The surface that this binder covers is one face of a small β-sheet, where nonpolar side chains, a tryptophan among them, sit beside polar ones and a lysine, and a phenylalanine stands out from a neighboring loop. It belongs to a DUF2442 domain-containing protein from a Chloroflexota bacterium. The binder is a helical minibinder of 93 residues. Every structure and every outcome described here was computed; none was measured at the bench.

Target sequence: MPVSVNILFGKVWVTLDDQRVIGLPLDAFPWLEHATPEQQRNYQASPISIYWPDLEDGIDMEYFTGEWALDRD

Starting binder sequence: NEEEELLLEEEFQELFDKELEKAFEQALEIIESEDDKERAFTLIRVAARDFAPDFSKKIIEKAKKRGIQINIAIFDEFREALEKLLKKLEEAQ

Predicted starting complex, target first:
């Protein structure tokens, strides 16, 4: 369960309720990278995704939890 | 070439100062906005440690393309400044 989302040092970071902190490169999400800090702070977190209503886009939690990274050679 | 080394050092110093200032401002904003200050500090510590290796790797790759030797002391200086920033953030709790 994601408990917070922050943008720091060129990455989008999710903090989970089990204390994991997981980051993805912000430049992989230009719609988020180019948004204002106010828009970036306006997100809706769920177990399956982080959604930014002002930006009408989101990031699946699967990208953060590493299933994608584990499947890469 | 002493002149090329001085120019590269100036480029690194400017980037270094800019990234430190940006990092400090971003970290303060997160600390102020997070309800759980220990969570905010943990995030900042993790993010800062992740950032330092990426920065060093980019600088080394850039220097290799130009055929310029990098003074290893610059990486130690960056690491020390980042550790100092982390310590300041911990004390501000």
């Amino acid at each position: 369960m994601p408990v917070s989302v922050n943008i720091l040092f060129g990455k989008v970071w999710v903090t989970l309720d089990d204390q994991r902190v997981i980051g993805l490169p912000l430049d992989a999400f230009p719609w988020l990278e180019h948004a204002t800090p106010e828009q970036q702070r306006n997100y809706q977190a769920s177990p399956i995704s982080i959604y930014w209503p002002d930006l009408e886009d989101g990031i699946d939690m699967e990208y953060f939890t590493g299933e994608w990274a584990l499947d890469r050679d | 070439n002493e002149e090329e080394e001085l120019l590269l050092e100036e480029e690194f110093q400017e980037l270094f100062d800019k990234e430190l200032e940006k990092a400090f401002e971003q970290a303060l904003e997160i600390i102020e906005s997070e309800d759980d200050k220990e969570r905010a500090f943990t995030l900042i510590r993790v993010a800062a440690r992740d950032f330092a290796p990426d920065f060093s790797k980019k600088i080394i790759e850039k220097a290799k393309k130009r055929g310029i030797q990098i003074n290893i002391a610059i990486f130690d200086e960056f690491r020390e400044a980042l550790e100092k920033l982390l310590k300041k953030l911990e004390e501000a709790q």

On the target, the strands contribute Val3, Ser4, Asn6, Ile7, Leu8, Lys11, Trp13, Thr15, Gln19 and Val21, and the loop contributes Phe9. In the starting model, the binder met them mainly with its first two helices. From helix 1, Ala23 sat against Phe9, Gln26 against Leu8, and Ile30 against Asn6 and Leu8. From helix 2, Arg39 lay along Val3 and Thr15, Leu43 covered Asn6 and Trp13, Val46 covered Trp13 and Val21, and Ala47 fitted among Leu8, Phe9 and Trp13. Farther along the same helix, Phe51 met Phe9, while Asp50 and Asp54 formed salt bridges with the target's Lys11. Each step below changed the working design, meaning the best design found up to that point.

The first step was Q26E, on helix 1. Gln26 had rested on the target's Leu8. Relative to the working design, Q26E seemed, by prediction, to favor complex formation with the target, and it was carried forward. In the model, the side chain of Glu26 formed a hydrogen bond to the backbone of Phe9 and also packed against that residue. The added polar contact is a likely reason for the gain, though glutamine can form hydrogen bonds too.

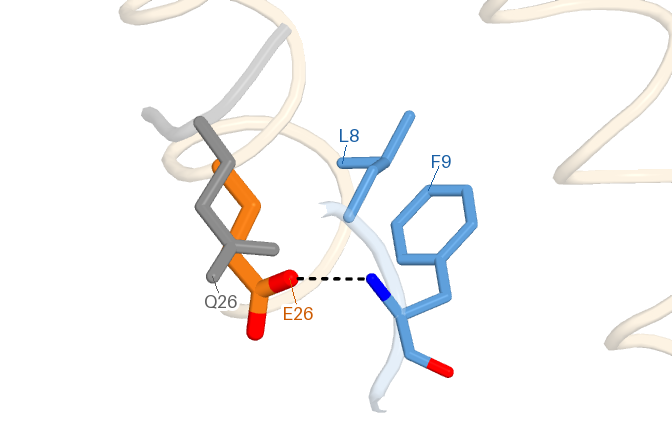
Close-up of Q26E, with the old side chain in gray, the new one in orange, and the target's Leu8 and Phe9 in blue. These views use one predicted model apiece and draw its polar contacts as dashes; the description keeps to bonds found in a majority of the models.

The next step combined I30V+E34Y+I44M. Ile30 packed on the target's Asn6 and Leu8. Glu34, in the loop after helix 1, lightly met Ser4 and Asn6, and Ile44 on helix 2 grazed Leu8 and Phe9. The interaction made by the triple variant was predicted to lose much of its strength against the working design, which stayed as it was. The model gave no reliable placement of the variant on the target, so its new contacts cannot be read. Valine is smaller than isoleucine and may have filled less of the space over Leu8, but the three mutations cannot be separated.

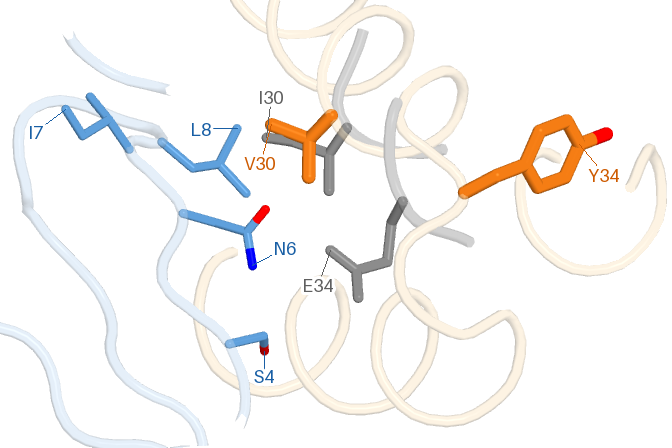
Close-up of I30V and E34Y, with the target's Ser4, Asn6, Ile7 and Leu8.

The following step was A23G, on helix 1, which removed the small methyl side chain that had sat against the target's Phe9. In the computational screen, A23G was predicted to strengthen binding, and it joined the working design. Gly23 itself kept only a light contact with Leu8 and Phe9. Around it, Glu26 shifted its packing from Phe9 to Leu8 while keeping its hydrogen bond, Ala48 came to rest on Phe9, and Ala47 left Phe9. Perhaps the missing methyl group gave the helix room to settle differently against the target.

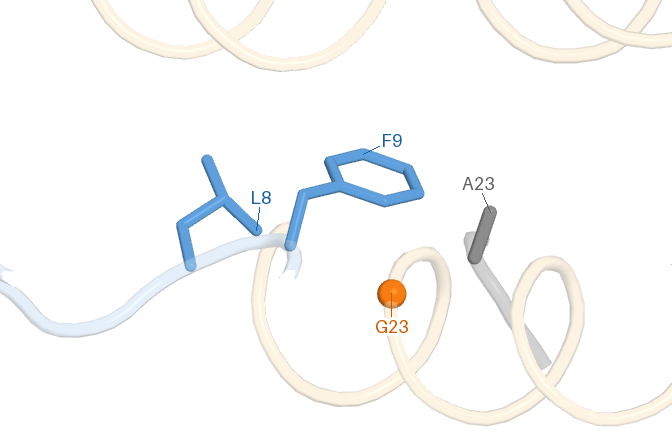
Close-up of A23G, with the target's Leu8 and Phe9.

Next came E26K+A27M+E34P+L43R. Glu26 packed on the target's Leu8 and held its hydrogen bond to the backbone of Phe9, Ala27 touched Leu8 lightly, Glu34 was now hydrogen-bonded to Asn6, and Leu43 covered Asn6 and Trp13. The combination rendered the binder, by prediction, far less potent at binding the target, and it was dropped. No dependable pose emerged from which to read new contacts. One plausible factor is L43R, which placed a positive charge where a nonpolar side chain had lain against Trp13, though its share of the loss is unknown.

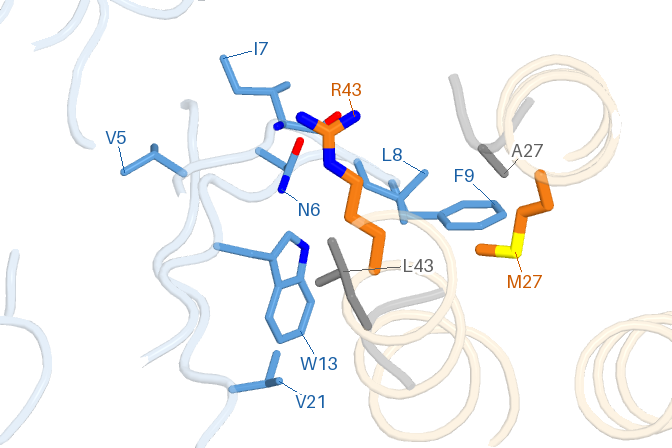
Close-up of L43R and A27M, with the variant laid onto the earlier design's pose, showing the target's Val5, Asn6, Ile7, Leu8, Phe9, Trp13 and Val21.

Here V46I+D54S+L85F was examined. Val46, on helix 2, packed on the target's Trp13. Asp54 no longer held the steady contact with Lys11 seen in the starting model, and Leu85, on helix 3, had none either. Binding to the target was predicted to be enhanced by the combination, which was carried forward. Ile46 covered both Trp13 and Val21, Phe85 reached Phe9, and Ser54 stayed without a steady contact. The larger nonpolar side chains at 46 and 85 probably helped by covering more of the target, but the step does not show how much each contributed.

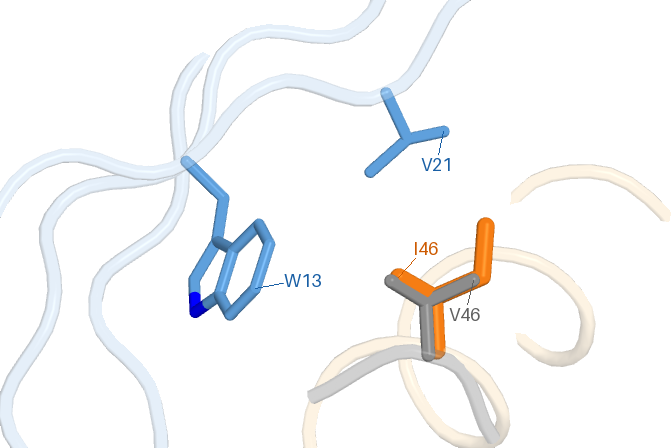
Close-up of V46I, with the target's Trp13 and Val21.

The next step brought together E19I+I30D+R39Q+F51L. Glu19 lightly touched the target's Phe9, Ile30 packed on Asn6 and Leu8, Arg39 lay on Val3 and Thr15, and Phe51 packed on Phe9. Once these mutations were introduced, the interaction between this binder and the target was predicted to weaken greatly, and the working design was kept. The variant had no well-defined modelled position on the target. I30D may have contributed by putting a negative charge beside nonpolar Leu8, although all four mutations arrived together.

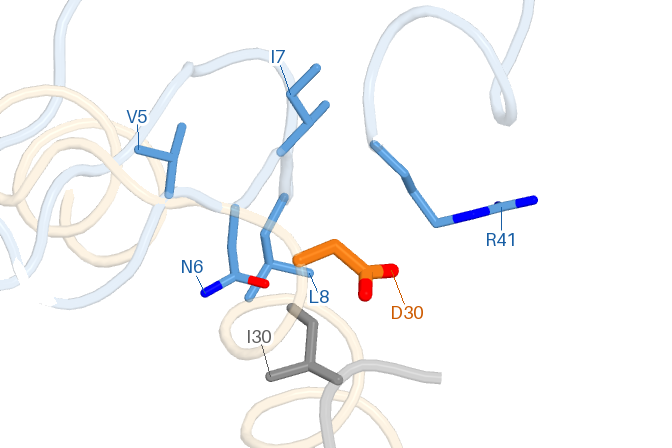
Close-up of I30D, with the variant laid onto the earlier design's pose, showing the target's Val5, Asn6, Ile7, Leu8 and Arg41.

Then came G23V+R39S+A47W. Gly23 lay lightly against the target's Leu8 and Phe9, Arg39 packed on Val3 and Thr15, and Ala47 fitted against Leu8 and Trp13. Relative to the working design, the combination seemed, by prediction, to disfavor complex formation with the target strongly, and it was set aside. The modelled pose was too uncertain to assign contacts. Tryptophan is far larger than alanine and may not have fitted at position 47, but the step does not isolate that effect.

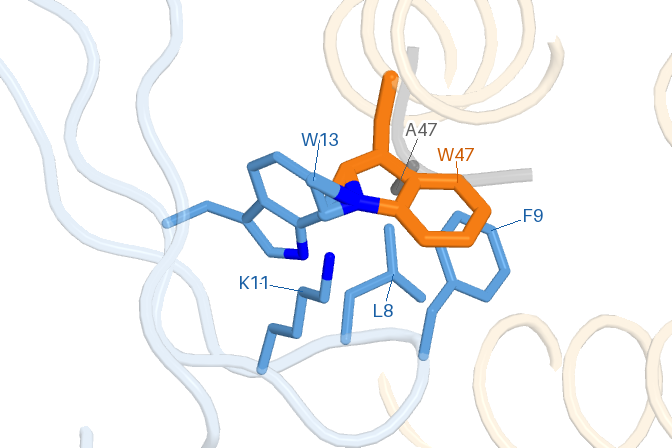
Close-up of A47W, with the target's Leu8, Phe9, Lys11 and Trp13.

The step after that was L7A+Q13R+E29D+T42N. None of the four original residues, three on helix 1 and Thr42 on helix 2, had a steady contact with the target. The interaction made by this variant was predicted to gain strength over the working design, and all four mutations were kept. Only Asn42 acquired a contact, a slight one with the target's Gln19 and Val21. That explains little of the gain, and the contacts do not show which mutation mattered.

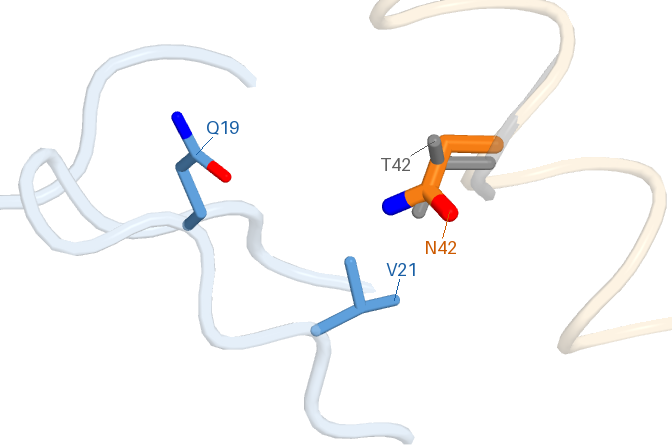
Close-up of T42N, with the target's Gln19 and Val21.

Next was L82Y, on helix 3, where Leu82 had packed on the target's Phe9. In the computational screen, L82Y was predicted to weaken binding, and it was not retained. Tyr82 made no steady contact with the target. Tyrosine is bulkier than leucine and carries a polar hydroxyl group, so it probably suited this nonpolar spot less well.

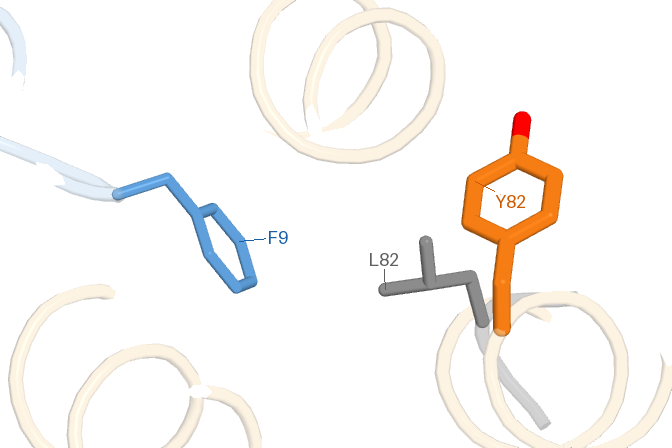
Close-up of L82Y, with the target's Phe9.

The next step joined L20F+R39Y+F51Y+K57M. Leu20 and Phe51 packed on the target's Phe9, Arg39 packed on Val3 and Thr15, and Lys57 had no steady contact. The combination rendered the binder, by prediction, far less potent at binding the target, so the working design stood. Phe20 and Tyr51 still met Phe9, and Tyr39 formed a hydrogen bond to Thr15 while packing on it. However, the contact with Val3 was gone, Leu82 no longer reached Phe9, and Met57 touched nothing steadily. The lost packing may have outweighed the new hydrogen bond.

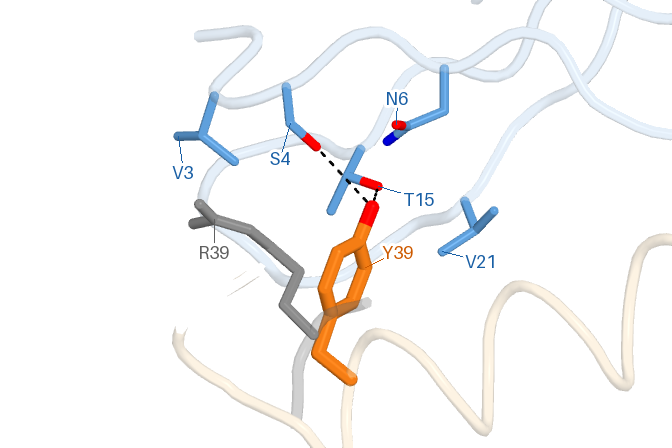
Close-up of R39Y, with the target's Val3, Ser4, Asn6, Thr15 and Val21.

Here E19K was examined, a reversal of charge on helix 1 at a residue that only skimmed the target's Phe9. Binding to the target was predicted to be essentially unaffected by it, and the working design was left unchanged. Lys19 made the same slight contact. With so little contact on either side of the change, the charge at this position probably matters little.

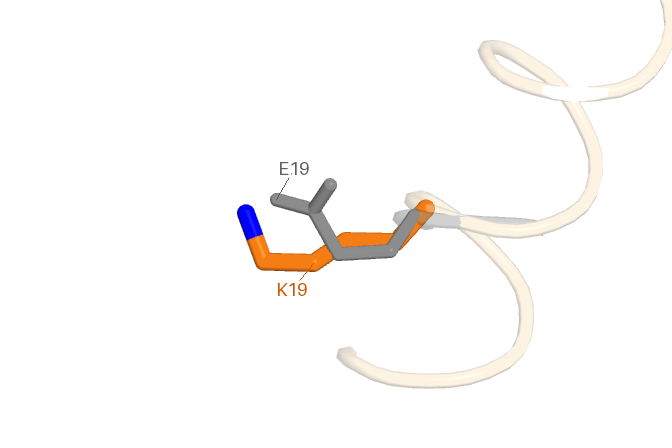
Close-up of E19K, where no target residue is close enough to be drawn.

The next step was F24R, also on helix 1, where Phe24 had no steady contact with the target. Once F24R was introduced, the interaction between this binder and the target was predicted to persist about unaltered, and the mutation was not adopted. Arg24 likewise made no steady contact, which fits a position outside the interface.

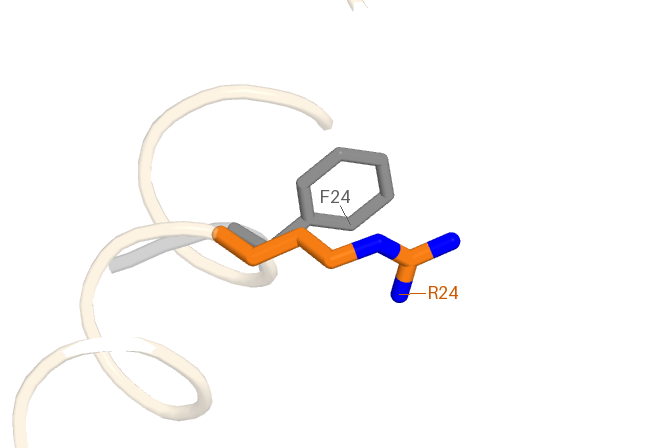
Close-up of F24R, where no target residue is close enough to be drawn.

Then G23I+E34D+L43N+I46W was introduced. Gly23 made its light contact with the target's Leu8 and Phe9, Glu34 was hydrogen-bonded to Asn6, Leu43 packed on Asn6 and Trp13, and Ile46 covered Trp13 and Val21. Relative to the working design, the combination seemed, by prediction, to disfavor complex formation with the target by a wide margin, and it was rejected. Its placement on the target could not be modelled with confidence. L43N put a polar side chain where a nonpolar one had covered Trp13, a possible contributor among four.

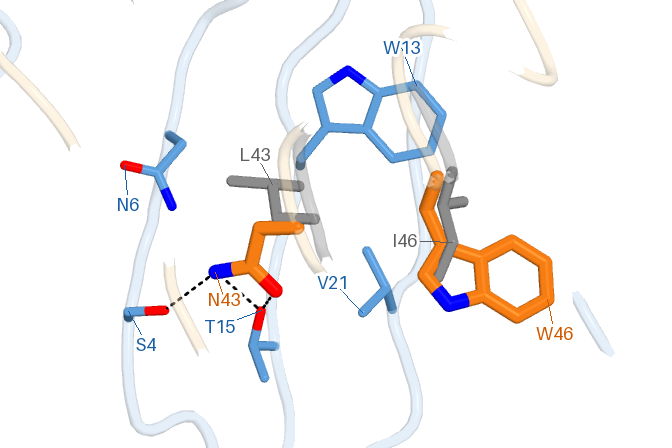
Close-up of L43N and I46W, with the target's Ser4, Asn6, Trp13, Thr15 and Val21.

The following step was L20W+G23Q+N42D. Leu20 packed on the target's Phe9, Gly23 touched Leu8 and Phe9 lightly, and Asn42 did the same with Gln19 and Val21. The interaction made by this variant was predicted to lose a great deal of strength against the working design, which was retained. Trp20 still packed on Phe9, and Ala47 now did so too. Gln23 packed there as well, its side chain hydrogen-bonded to the Phe9 backbone, but Glu26 lost its own hydrogen bond to that backbone, Leu82 lost Phe9, and Asp42 had no steady contact. The larger side chains at 20 and 23 may have disturbed their neighbors.

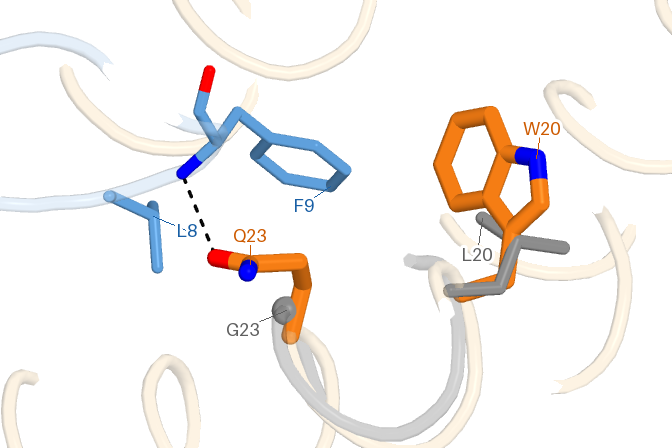
Close-up of G23Q and L20W, with the target's Leu8 and Phe9.

Next came E34S+R39H+F51V. Glu34 was hydrogen-bonded to the target's Asn6, Arg39 packed on Val3 and Thr15, and Phe51 packed on Phe9. In the computational screen, the combination was predicted to weaken binding severely, and it was discarded. Ser34 made no steady contact, His39 kept only Thr15, and Val51 still met Phe9. Glu19 gained packing on Phe9, while Ile46 lost Trp13 and Leu82 lost Phe9. The shorter side chains at 34 and 39 probably reached less of the target.

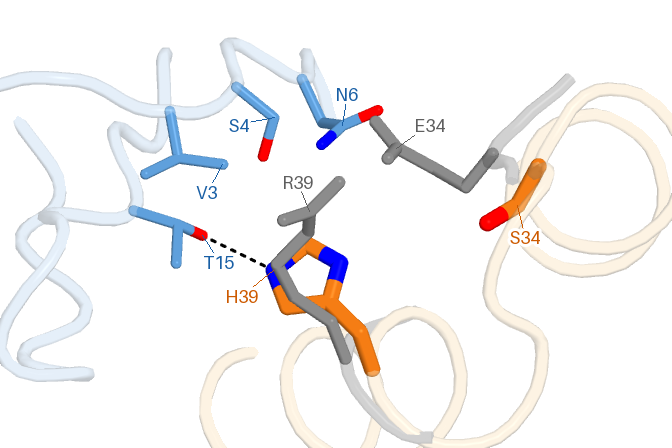
Close-up of R39H and E34S, with the target's Val3, Ser4, Asn6 and Thr15.

The step that followed was A27F+I30S+E34N+F85I. Ala27 brushed the target's Leu8, Ile30 packed on Asn6 and Leu8, Glu34 was hydrogen-bonded to Asn6, and Phe85 packed on Phe9. The combination rendered the binder, by prediction, far less potent at binding the target, and the working design remained in place. Ser30, Asn34 and Ile85 had no steady contact, and Phe27 still only brushed Leu8. Glu26 lost both its packing on Leu8 and its hydrogen bond, and Ile44 moved from Leu8 to Phe9. Serine's small, polar side chain was probably a poor substitute for isoleucine beside Leu8, but the loss is shared among four mutations.

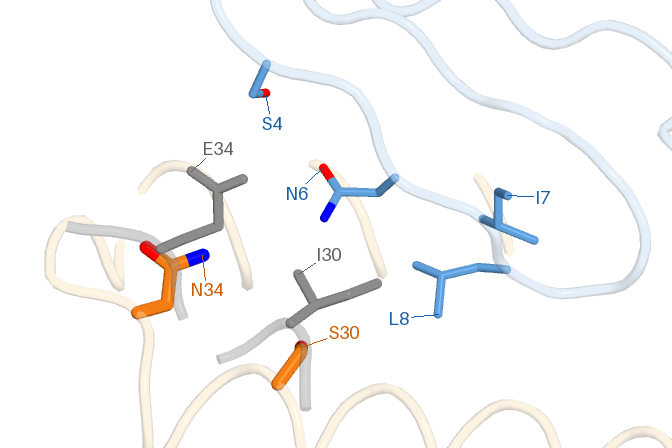
Close-up of I30S and E34N, with the target's Ser4, Asn6, Ile7 and Leu8.

Here E19D+A47Q+F51R+F85H was examined. Glu19 made slight contact with the target's Phe9, Ala47 packed on Leu8 and Trp13, and both Phe51 and Phe85 packed on Phe9. Binding to the target was predicted to be greatly diminished by the combination, and none of it was carried forward. No trustworthy pose was available for reading new contacts. Polar or charged side chains had replaced nonpolar ones at 47, 51 and 85, which probably suited the surface around Phe9 poorly.

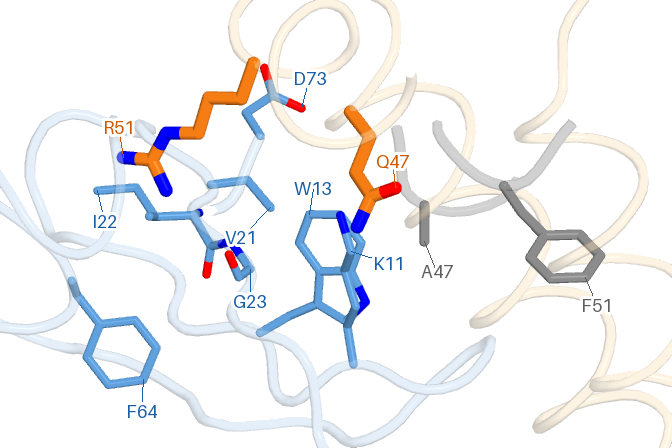
Close-up of A47Q and F51R, with the variant laid onto the earlier design's pose, showing the target's Lys11, Trp13, Val21, Ile22, Gly23, Phe64 and Asp73.

The next step was K57R, on helix 2, where Lys57 had no steady contact with the target. Once K57R was introduced, the interaction between this binder and the target was predicted to persist much as before, and the mutation was not taken up. Arg57 had no steady contact either. The change also preserved the positive charge, so a neutral result is unsurprising.

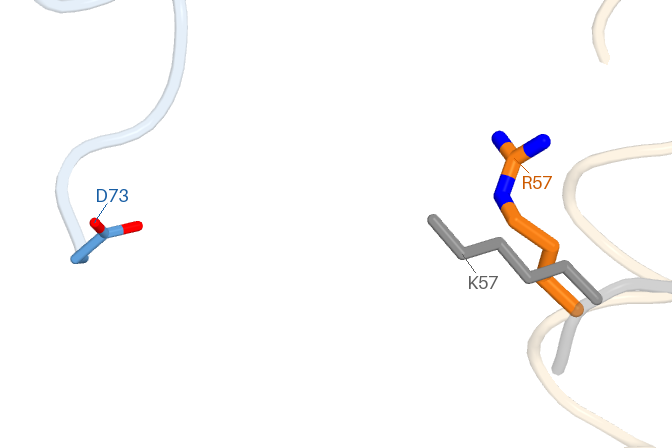
Close-up of K57R, with the target's Asp73.

Then A47I was introduced alone on helix 2, where Ala47 packed on the target's Leu8 and Trp13. Relative to the working design, A47I seemed, by prediction, to disfavor complex formation with the target strongly, and it was not kept. Ile47 still packed on Leu8 and Trp13, and Leu43 gained Val21. Elsewhere, Glu34 lost its hydrogen bond to Asn6, and Arg39 lost both Val3 and Thr15. The extra bulk probably displaced neighboring parts of the binder.

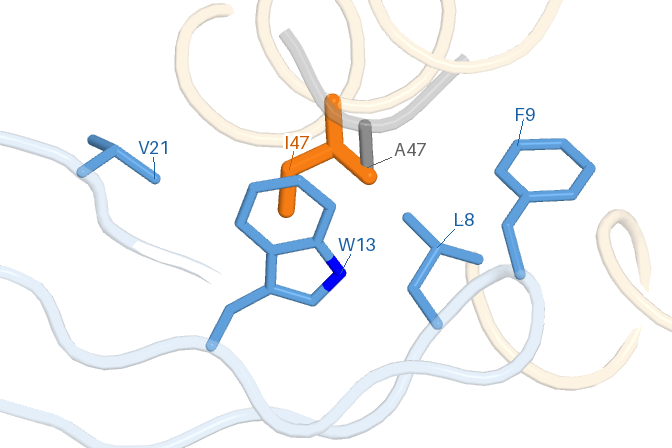
Close-up of A47I, with the target's Leu8, Phe9, Trp13 and Val21.

The best design overall was therefore the one reached with L7A+Q13R+E29D+T42N, which also carried Q26E, A23G and V46I+D54S+L85F. It was predicted to bind far more strongly than the starting design, with a confidently modelled interface.

Final binder sequence: NEEEELALEEEFRELFDKELEKGFEEALDIIESEDDKERAFNLIRIAARDFAPSFSKKIIEKAKKRGIQINIAIFDEFREALEKFLKKLEEAQ

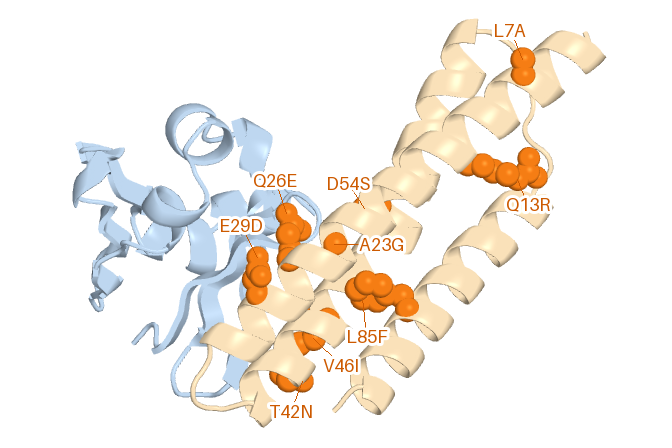
The whole final complex, with the target in pale blue, the binder in pale orange, and the side chains that differ from the start as orange spheres.

What this target wants, as far as the predictions show, is a close nonpolar fit framed by a few well-placed polar contacts. Around the target's Phe9, they favor nonpolar side chains from three helices: Leu20, Ala48, Phe51, Leu82 and Phe85. The evidence is clearest at 82, where tyrosine alone was predicted to weaken binding. Replacements at 20, 51 and 85 were unfavorable only in combinations, so their separate costs are unknown.

Over Leu8, Trp13 and Val21, the predictions favor Ile30, Leu43, Ile44 and Ile46, again with shared evidence. Position 47 calls for something small: isoleucine alone was predicted to be very costly, and the combinations with tryptophan or glutamine there also fared badly. Position 23 favors glycine over alanine, and larger residues there appeared only in unfavorable combinations.

Among polar contacts, Glu26 is favored over glutamine for its hydrogen bond to the Phe9 backbone. Glu34, bonded to Asn6, and Arg39, lying on Val3 and Thr15, are best kept, since every combination that replaced either was predicted to be far weaker. Asp50, which pairs with Lys11 and packs on Trp13, was never changed, so its importance is only inferred. Positions 19, 24 and 57 tolerated the single mutations E19K, F24R and K57R, and so offer some freedom. The main things to avoid are added bulk at 47 and, more tentatively, charged or polar side chains where the binder covers Leu8, Phe9 and Trp13.